The target is uL24, a protein of the large subunit of the bacterial ribosome. Its binding site here is a stretch of strands and loops that mixes hydrophobic side chains with charged and polar ones. The binder is a nanobody, with three variable loops (CDR1, CDR2 and CDR3) on a supporting framework.

Target sequence: MKLHKNDTIKVLSGDDKGRTGKVTRLYPKENKVLVDGLNTYKKHLKNQSDQDSGGVVTLSRPLHVSKLQLICPQCHKPTRVTYSGTGSSKVRLCSKCHKPLTITTPKKTKK

Starting nanobody: EVQLVESGGGLVQPGGSLTLSCAASGSSFSSYFMAWYRQAPGKKRELVAGIDIYGSTGYMDSVKGRFTISRDNAKNSVYLQMNSLRAEDTAVYYCAAQDASSNEFSYWGQGTLVTVSS

All structures and outcomes here are computed predictions, untested by experiment. Residues are numbered sequentially along each chain, not by an antibody scheme.

At the start, Phe33 in the binder's CDR1 rests against target Lys43, Leu45 and Leu59. CDR2 meets target Tyr27, Tyr41 and Ser60, while CDR3 reaches Lys43, Lys46 and Gln48. Framework Arg45 forms a salt bridge with target Asp52.

## Variant 1: S102D and S106T

With S102D and S106T in CDR3, predicted binding is essentially unchanged. Position 102 gives up a faint touch on target Lys43, and position 106 picks up an equally faint one on Gln48. Neither does much at the interface, and the starting design stays.

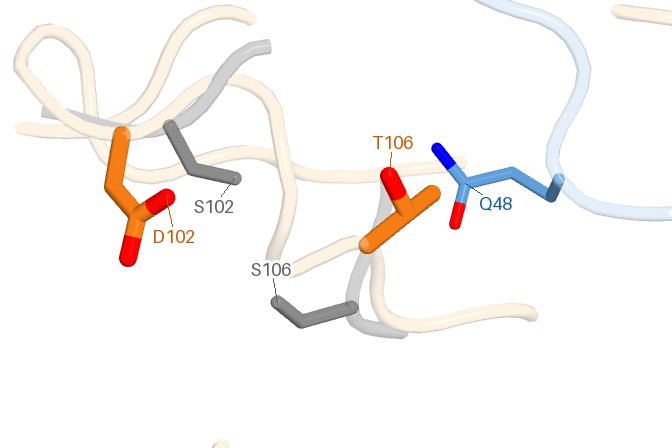
S102D and S106T near target Gln48, with old side chains in gray, new ones in orange and target residues in blue. Throughout, dashed lines are the polar contacts of just the one model drawn; a bond that most other predictions lack is treated as absent in the text.

## Variant 2: E104Y and F105N

The CDR3 edits E104Y and F105N are predicted to strengthen binding. Glu104 only grazes target Gln48, whereas tyrosine lies against Lys46, Asn47 and Gln48. Next door, Asn105 trades phenylalanine's packing on target Leu45 and Gln48 for a backbone hydrogen bond to Gln48.

An aromatic ring beside a small polar residue may suit this target loop better, though neither edit can be credited alone. This becomes the best design so far.

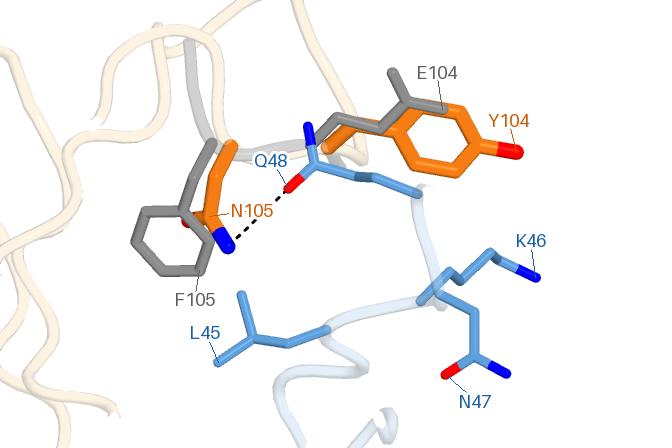
E104Y and F105N beside target Leu45, Lys46, Asn47 and Gln48.

## Variant 3: D52N and G55V

Adding D52N and G55V in CDR2 gives a better predicted binder. Asn52 keeps aspartate's hydrogen bond to target Tyr41 and adds one to the backbone of Ser60, plausibly because an amide can donate hydrogen bonds and a carboxylate cannot. Val55 settles against target Arg25, which glycine hardly reaches.

Elsewhere, framework Met60 gains contact with target Gly55. Both edits are carried forward into the best design so far.

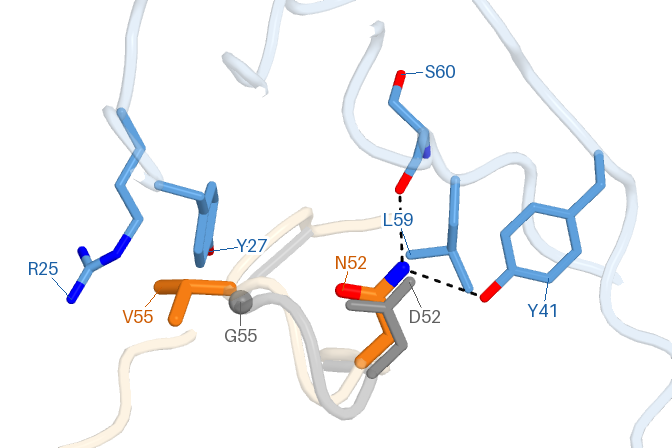
D52N and G55V with target Arg25, Tyr27, Tyr41 and Ser60.

## Variant 4: G50R and Y54R

G50R and Y54R, both in CDR2, are predicted to weaken binding greatly. In the best design so far, Gly50 sits near target Leu59, and Tyr54 nestles against target Tyr27, Arg61 and Pro62. The variant cannot be placed reliably, so crowding at 50 and repulsion from the target's arginines are only possible explanations. Neither edit is kept.

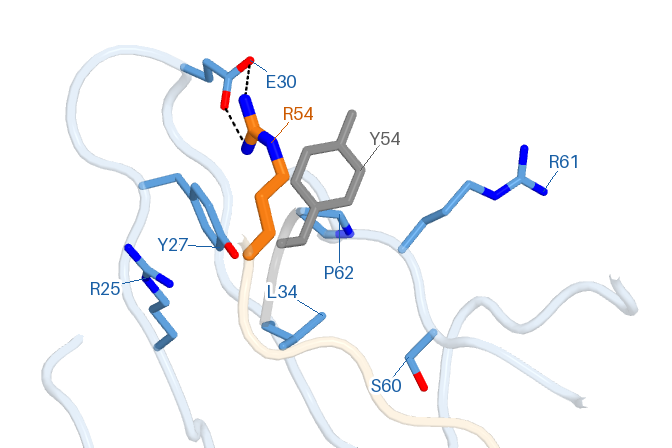
Y54R with target Arg25, Tyr27, Arg61 and Pro62.

## Variant 5: N52Y and N103E

Pairing N52Y in CDR2 with N103E in CDR3 makes a far poorer predicted binder. Beforehand, Asn52 bonds to target Tyr41 and Ser60, and Asn103 leans on target Lys46. The new arrangement is too uncertain to read, although a tyrosine may be too large for the space at 52. Both edits are dropped.

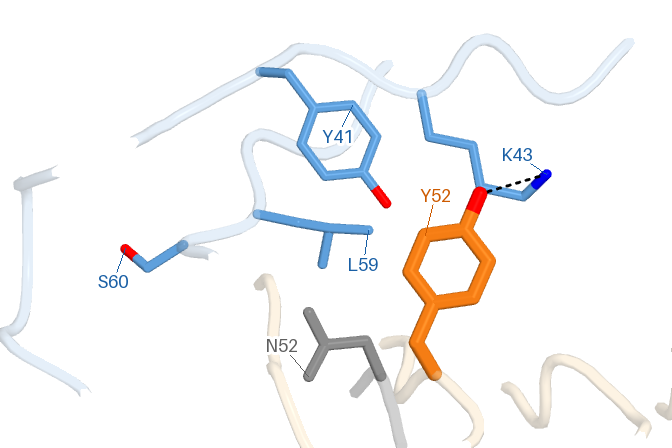
N52Y with target Tyr41, Lys43, Leu59 and Ser60.

## Variant 6: Y54H and G58Y

After Y54H and G58Y in CDR2, predicted binding is sharply reduced. The smaller His54 retains the backbone hydrogen bond to target Tyr27 but no longer packs against that residue. Tyr58 presses on target Val57, which glycine merely skims.

Meanwhile, framework Lys44 loses its packing on target Asp52 and Ser53, and framework Leu47 leaves target Gly55. Bulk at 58 may be nudging the target away. The variant is set aside.

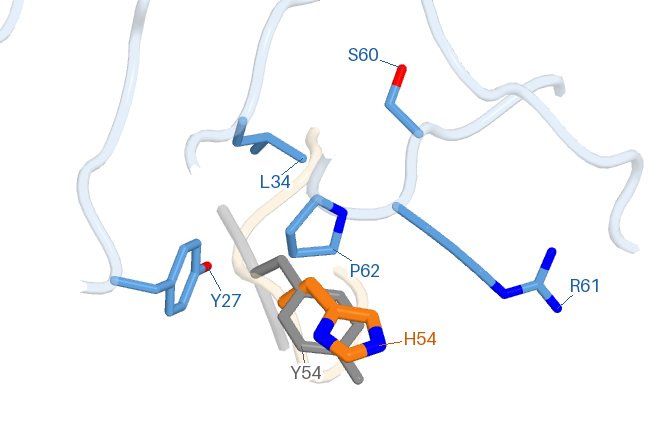
Y54H among target Tyr27, Arg61 and Pro62.

## Variant 7: T57F and G58L

A nanobody with T57F and G58L in CDR2 is predicted to bind much more weakly. Phe57, like threonine, scarcely meets the target. Leu58 gains hydrophobic contact with target Val57 and Leu59, but binder Leu47 and Met60 come away from target Gly55, and binder Tyr104 from Gln48. A local gain seems to cost the wider fit, and the edits are discarded.

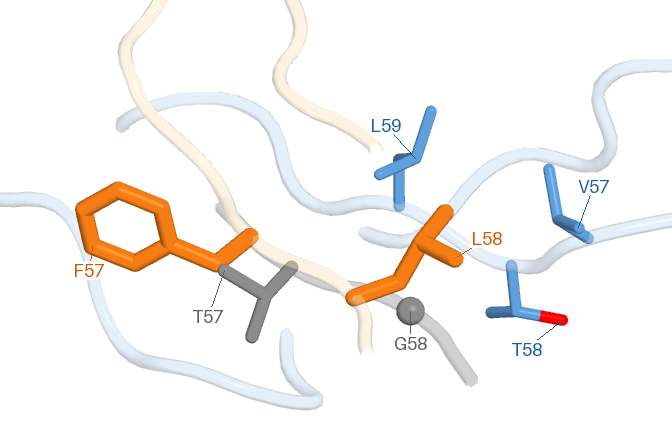
T57F and G58L along target Val57, Thr58 and Leu59.

## Variant 8: G58E and N103D

Together, G58E and N103D are predicted to impair binding severely. Asp103 adds a salt bridge and a backbone hydrogen bond to the existing contact with target Lys46, which looks favorable. However, Glu58 meets target Val57, binder Leu47 and Met60 again lose target Gly55, and binder Arg45 loses a hydrogen bond to Ser53. Replacing the glycine probably outweighs the new charge pair. Neither edit stays.

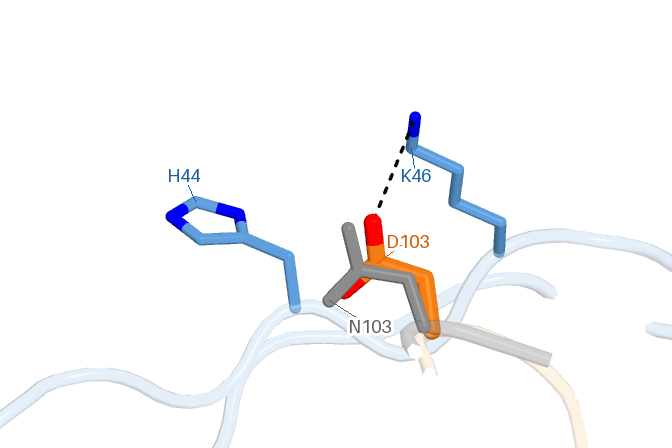
N103D beside target His44 and Lys46.

## Variant 9: N103I and Y104Q

N103I and Y104Q in CDR3 leave predicted binding about the same. Ile103 has less contact with target Lys46 than asparagine does. Gln104 rests on target Gln48, just as Tyr104 does in the best design so far, suggesting that this contact needs no ring. The edits are not adopted.

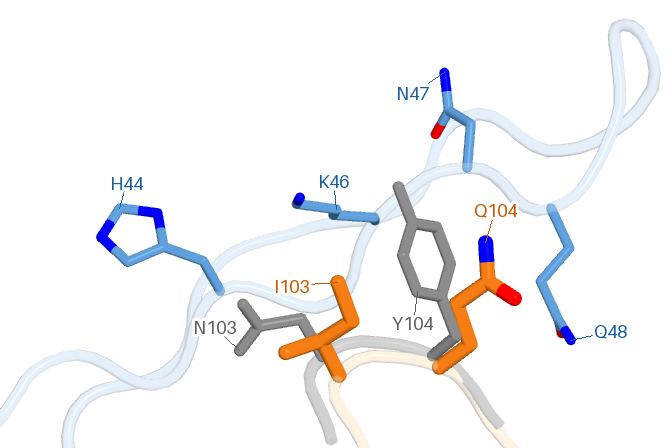
N103I and Y104Q with target His44, Lys46, Asn47 and Gln48.

## Variant 10: S56D and Y104F

S56D in CDR2 and Y104F in CDR3 yield a poorer predicted binder. The contacts do not explain why: Asp56 keeps serine's interactions with target Leu34 and Ser60, and Phe104 still lies on target Gln48. Partly burying a charge beside a leucine is one possible cost. The pair is dropped.

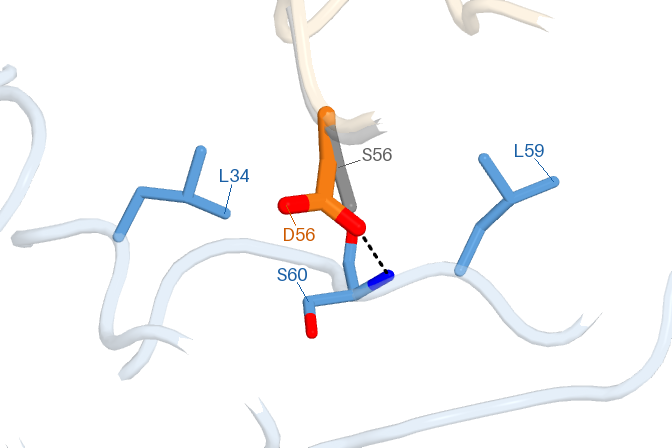
S56D next to target Leu34, Leu59 and Ser60.

## Variant 11: Y54D and N103Y

With Y54D and N103Y, predicted binding is greatly reduced. Tyr103 maintains contact with target Lys46, but Asp54 loses target Tyr27 and only brushes Arg61 and Pro62. Other contacts rearrange, with binder Val55 reaching Tyr27 and binder Asn52 losing its bond to Ser60. A short, charged side chain probably cannot cover the surface that tyrosine does. The best design so far stands.

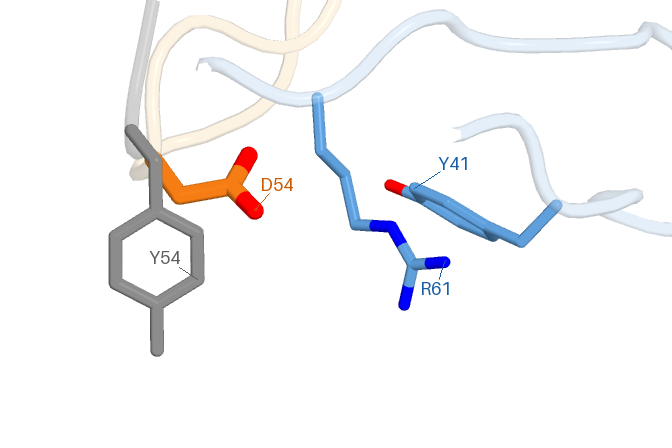
Y54D near target Tyr41 and Arg61, with the old binder laid onto the new pose.

## Variant 12: Y54I and N105Y

Combining Y54I with N105Y is predicted to weaken binding drastically. The edits remove the ring beside target Tyr27 and the asparagine that hydrogen bonds to target Gln48. No trustworthy complex emerges to show which loss matters more, and neither edit is retained.

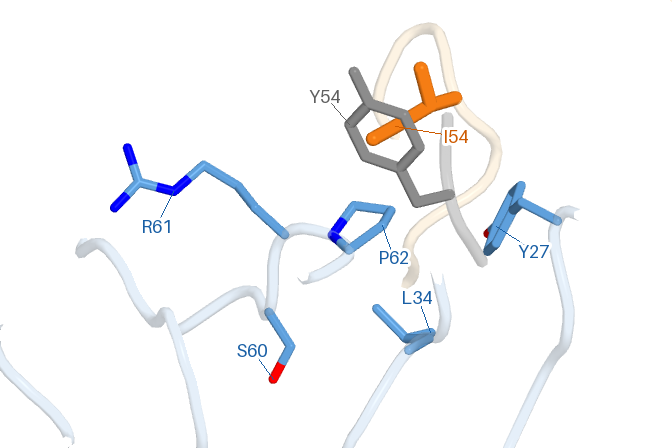
Y54I with target Tyr27, Leu34, Arg61 and Pro62.

## Variant 13: G58M and N105S

The variant carrying G58M and N105S is predicted to bind more weakly. Met58 lies against target Val57 and Leu59, while the framework once more loses target Gly55. Ser105 lacks asparagine's hydrogen bonds to target Gln48, and binder Tyr104 slips off that residue too. Either edit could be responsible, and both are left behind.

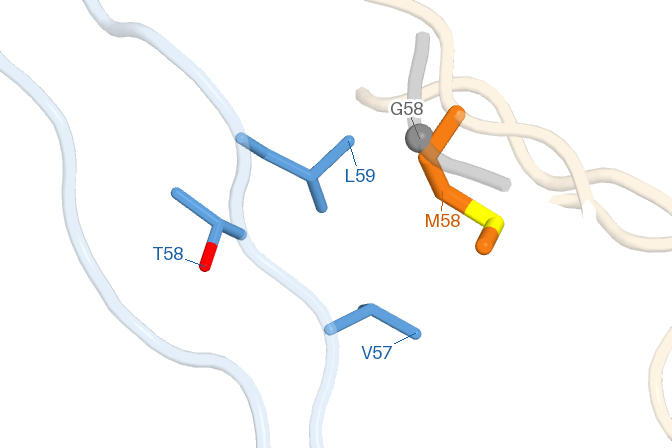
G58M beside target Val57, Thr58 and Leu59.

## Variant 14: S56H and N103T

S56H and N103T are predicted to impair binding. His56 keeps target Ser60 and exchanges Leu34 for contact with Leu59 and a hydrogen bond to Asp36. Thr103 largely lets go of target Lys46. A similar loss is tolerated in variant 9, so suspicion falls on the larger residue at 56, despite its new bond. The edits are not kept.

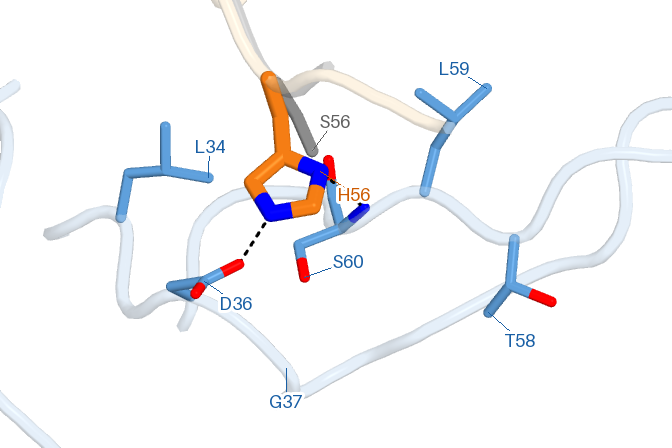
S56H among target Leu34, Asp36, Leu59 and Ser60.

## Variant 15: G58Y and Y104H

Introducing G58Y with Y104H reduces predicted binding. Tyr58 again meets target Val57 as the framework loses packing on target Ser53 and Gly55. His104 leaves target Gln48 and only skims Lys46. The drop is milder than in variant 6, which shares G58Y, hinting that Y54H has its own cost there. This variant is also set aside.

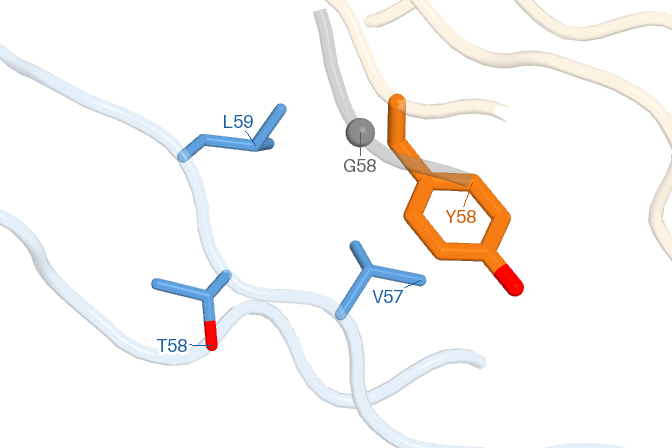
G58Y along target Val57, Thr58 and Leu59.

## Variant 16: F33Y and Y54L

F33Y in CDR1 and Y54L in CDR2 produce a much poorer predicted binder, whose position on the target is uncertain. An added hydroxyl may sit badly where Phe33 meets target Leu45 and Leu59, and leucine lacks the flat face that Tyr54 offers target Tyr27 and Pro62. Both edits are discarded.

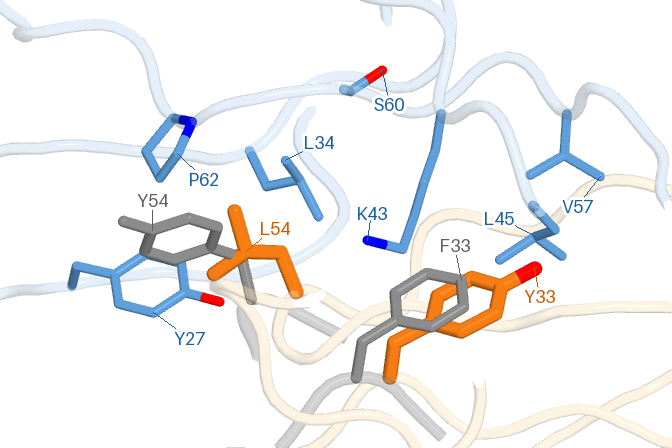
F33Y and Y54L with target Tyr27, Lys43, Leu45 and Pro62.

## Variant 17: T57D and Y104F

T57D and Y104F make no appreciable difference to predicted binding. Asp57 replaces a barely engaged threonine and sits near the like charge of target Asp36, apparently at little cost. Phe104 preserves the contact with target Gln48, so the tyrosine hydroxyl seems dispensable, making S56D the likelier culprit in variant 10. The best design so far is unchanged.

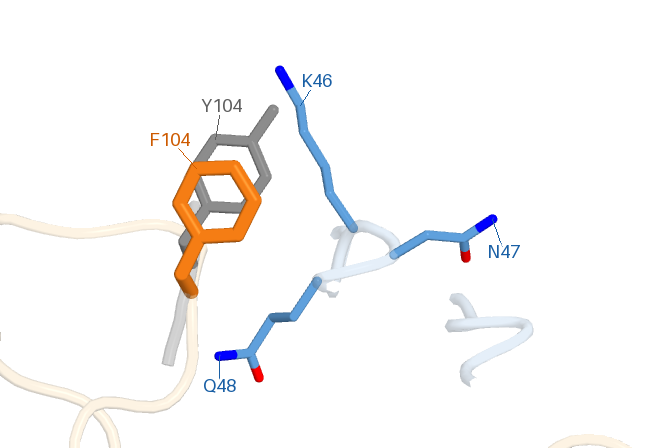
Y104F beside target Lys46, Asn47 and Gln48.

## Variant 18: N52D and N105D

Turning amides into acids with N52D and N105D is predicted to weaken binding. Asp52 holds target Tyr41 but loses the Ser60 backbone, reversing the gain seen in variant 3. Asp105 loses the bonds to target Gln48, and binder Tyr104 disengages with it. Both positions may prefer a neutral hydrogen bond donor, and the asparagines stay.

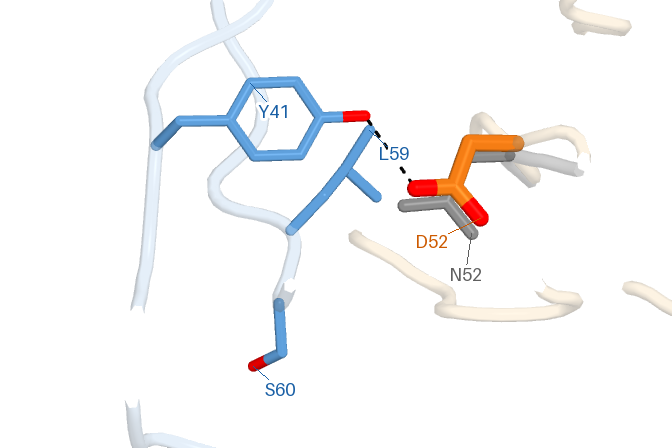
N52D with target Tyr41, Leu59 and Ser60.

## Variant 19: F33P and A100P

With F33P in CDR1 and A100P in CDR3, the nanobody is predicted to bind more weakly. Pro33 has none of phenylalanine's packing on target Lys43, Leu45 and Leu59, while Pro100 loses only alanine's light touch on Lys43. The missing ring is the likelier cause, though either proline could distort its loop. Neither is kept.

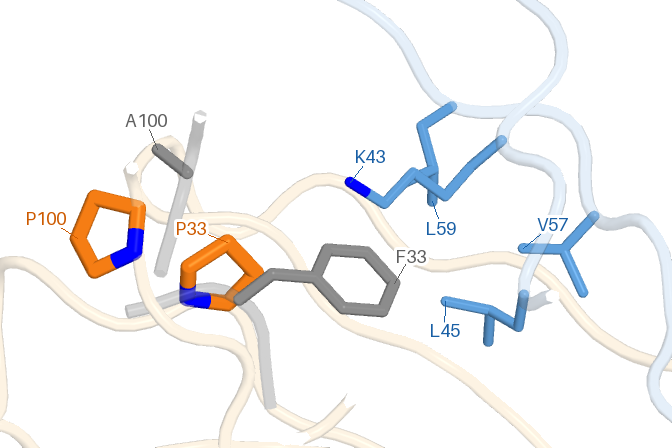
F33P and A100P with target Lys43, Leu45, Val57 and Leu59.

## The final design

The best design overall is variant 3, which carries D52N, G55V, E104Y and F105N. It is predicted to bind far more tightly than the starting nanobody, and its interface is modelled with confidence.

Final sequence: EVQLVESGGGLVQPGGSLTLSCAASGSSFSSYFMAWYRQAPGKKRELVAGINIYVSTGYMDSVKGRFTISRDNAKNSVYLQMNSLRAEDTAVYYCAAQDASSNYNSYWGQGTLVTVSS

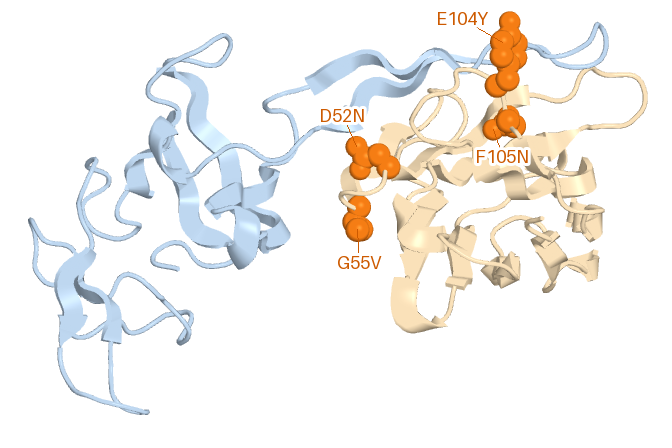
The whole final complex, with the target in pale blue, the binder in pale orange and side chains that differ from the start as orange spheres.

## What this target wants

Because the edits come in pairs, preferences at single positions are inferences. The predictions favor aromatic anchors on the binder: Phe33 against target Lys43, Leu45 and Leu59, and Tyr54 against target Tyr27, Arg61 and Pro62. They also favor neutral amides, with Asn52 bonding to target Tyr41 and Ser60, and Asn105 to target Gln48.

Around these, the favored binder has valine at 55 against target Arg25, a small serine at 56, and a residue at 104 that can lie on target Gln48, such as tyrosine, phenylalanine or glutamine. Framework Lys44, Arg45, Leu47 and Met60 hold the target from Gln51 to Gly55.

The predictions argue against replacing either aromatic anchor, putting acids or bulky rings at 52 and 105, or adding size or charge at 56. They also consistently favor glycine at binder position 58: every larger residue tried there gains contact with target Val57, but comes with lost framework packing and weaker predicted binding.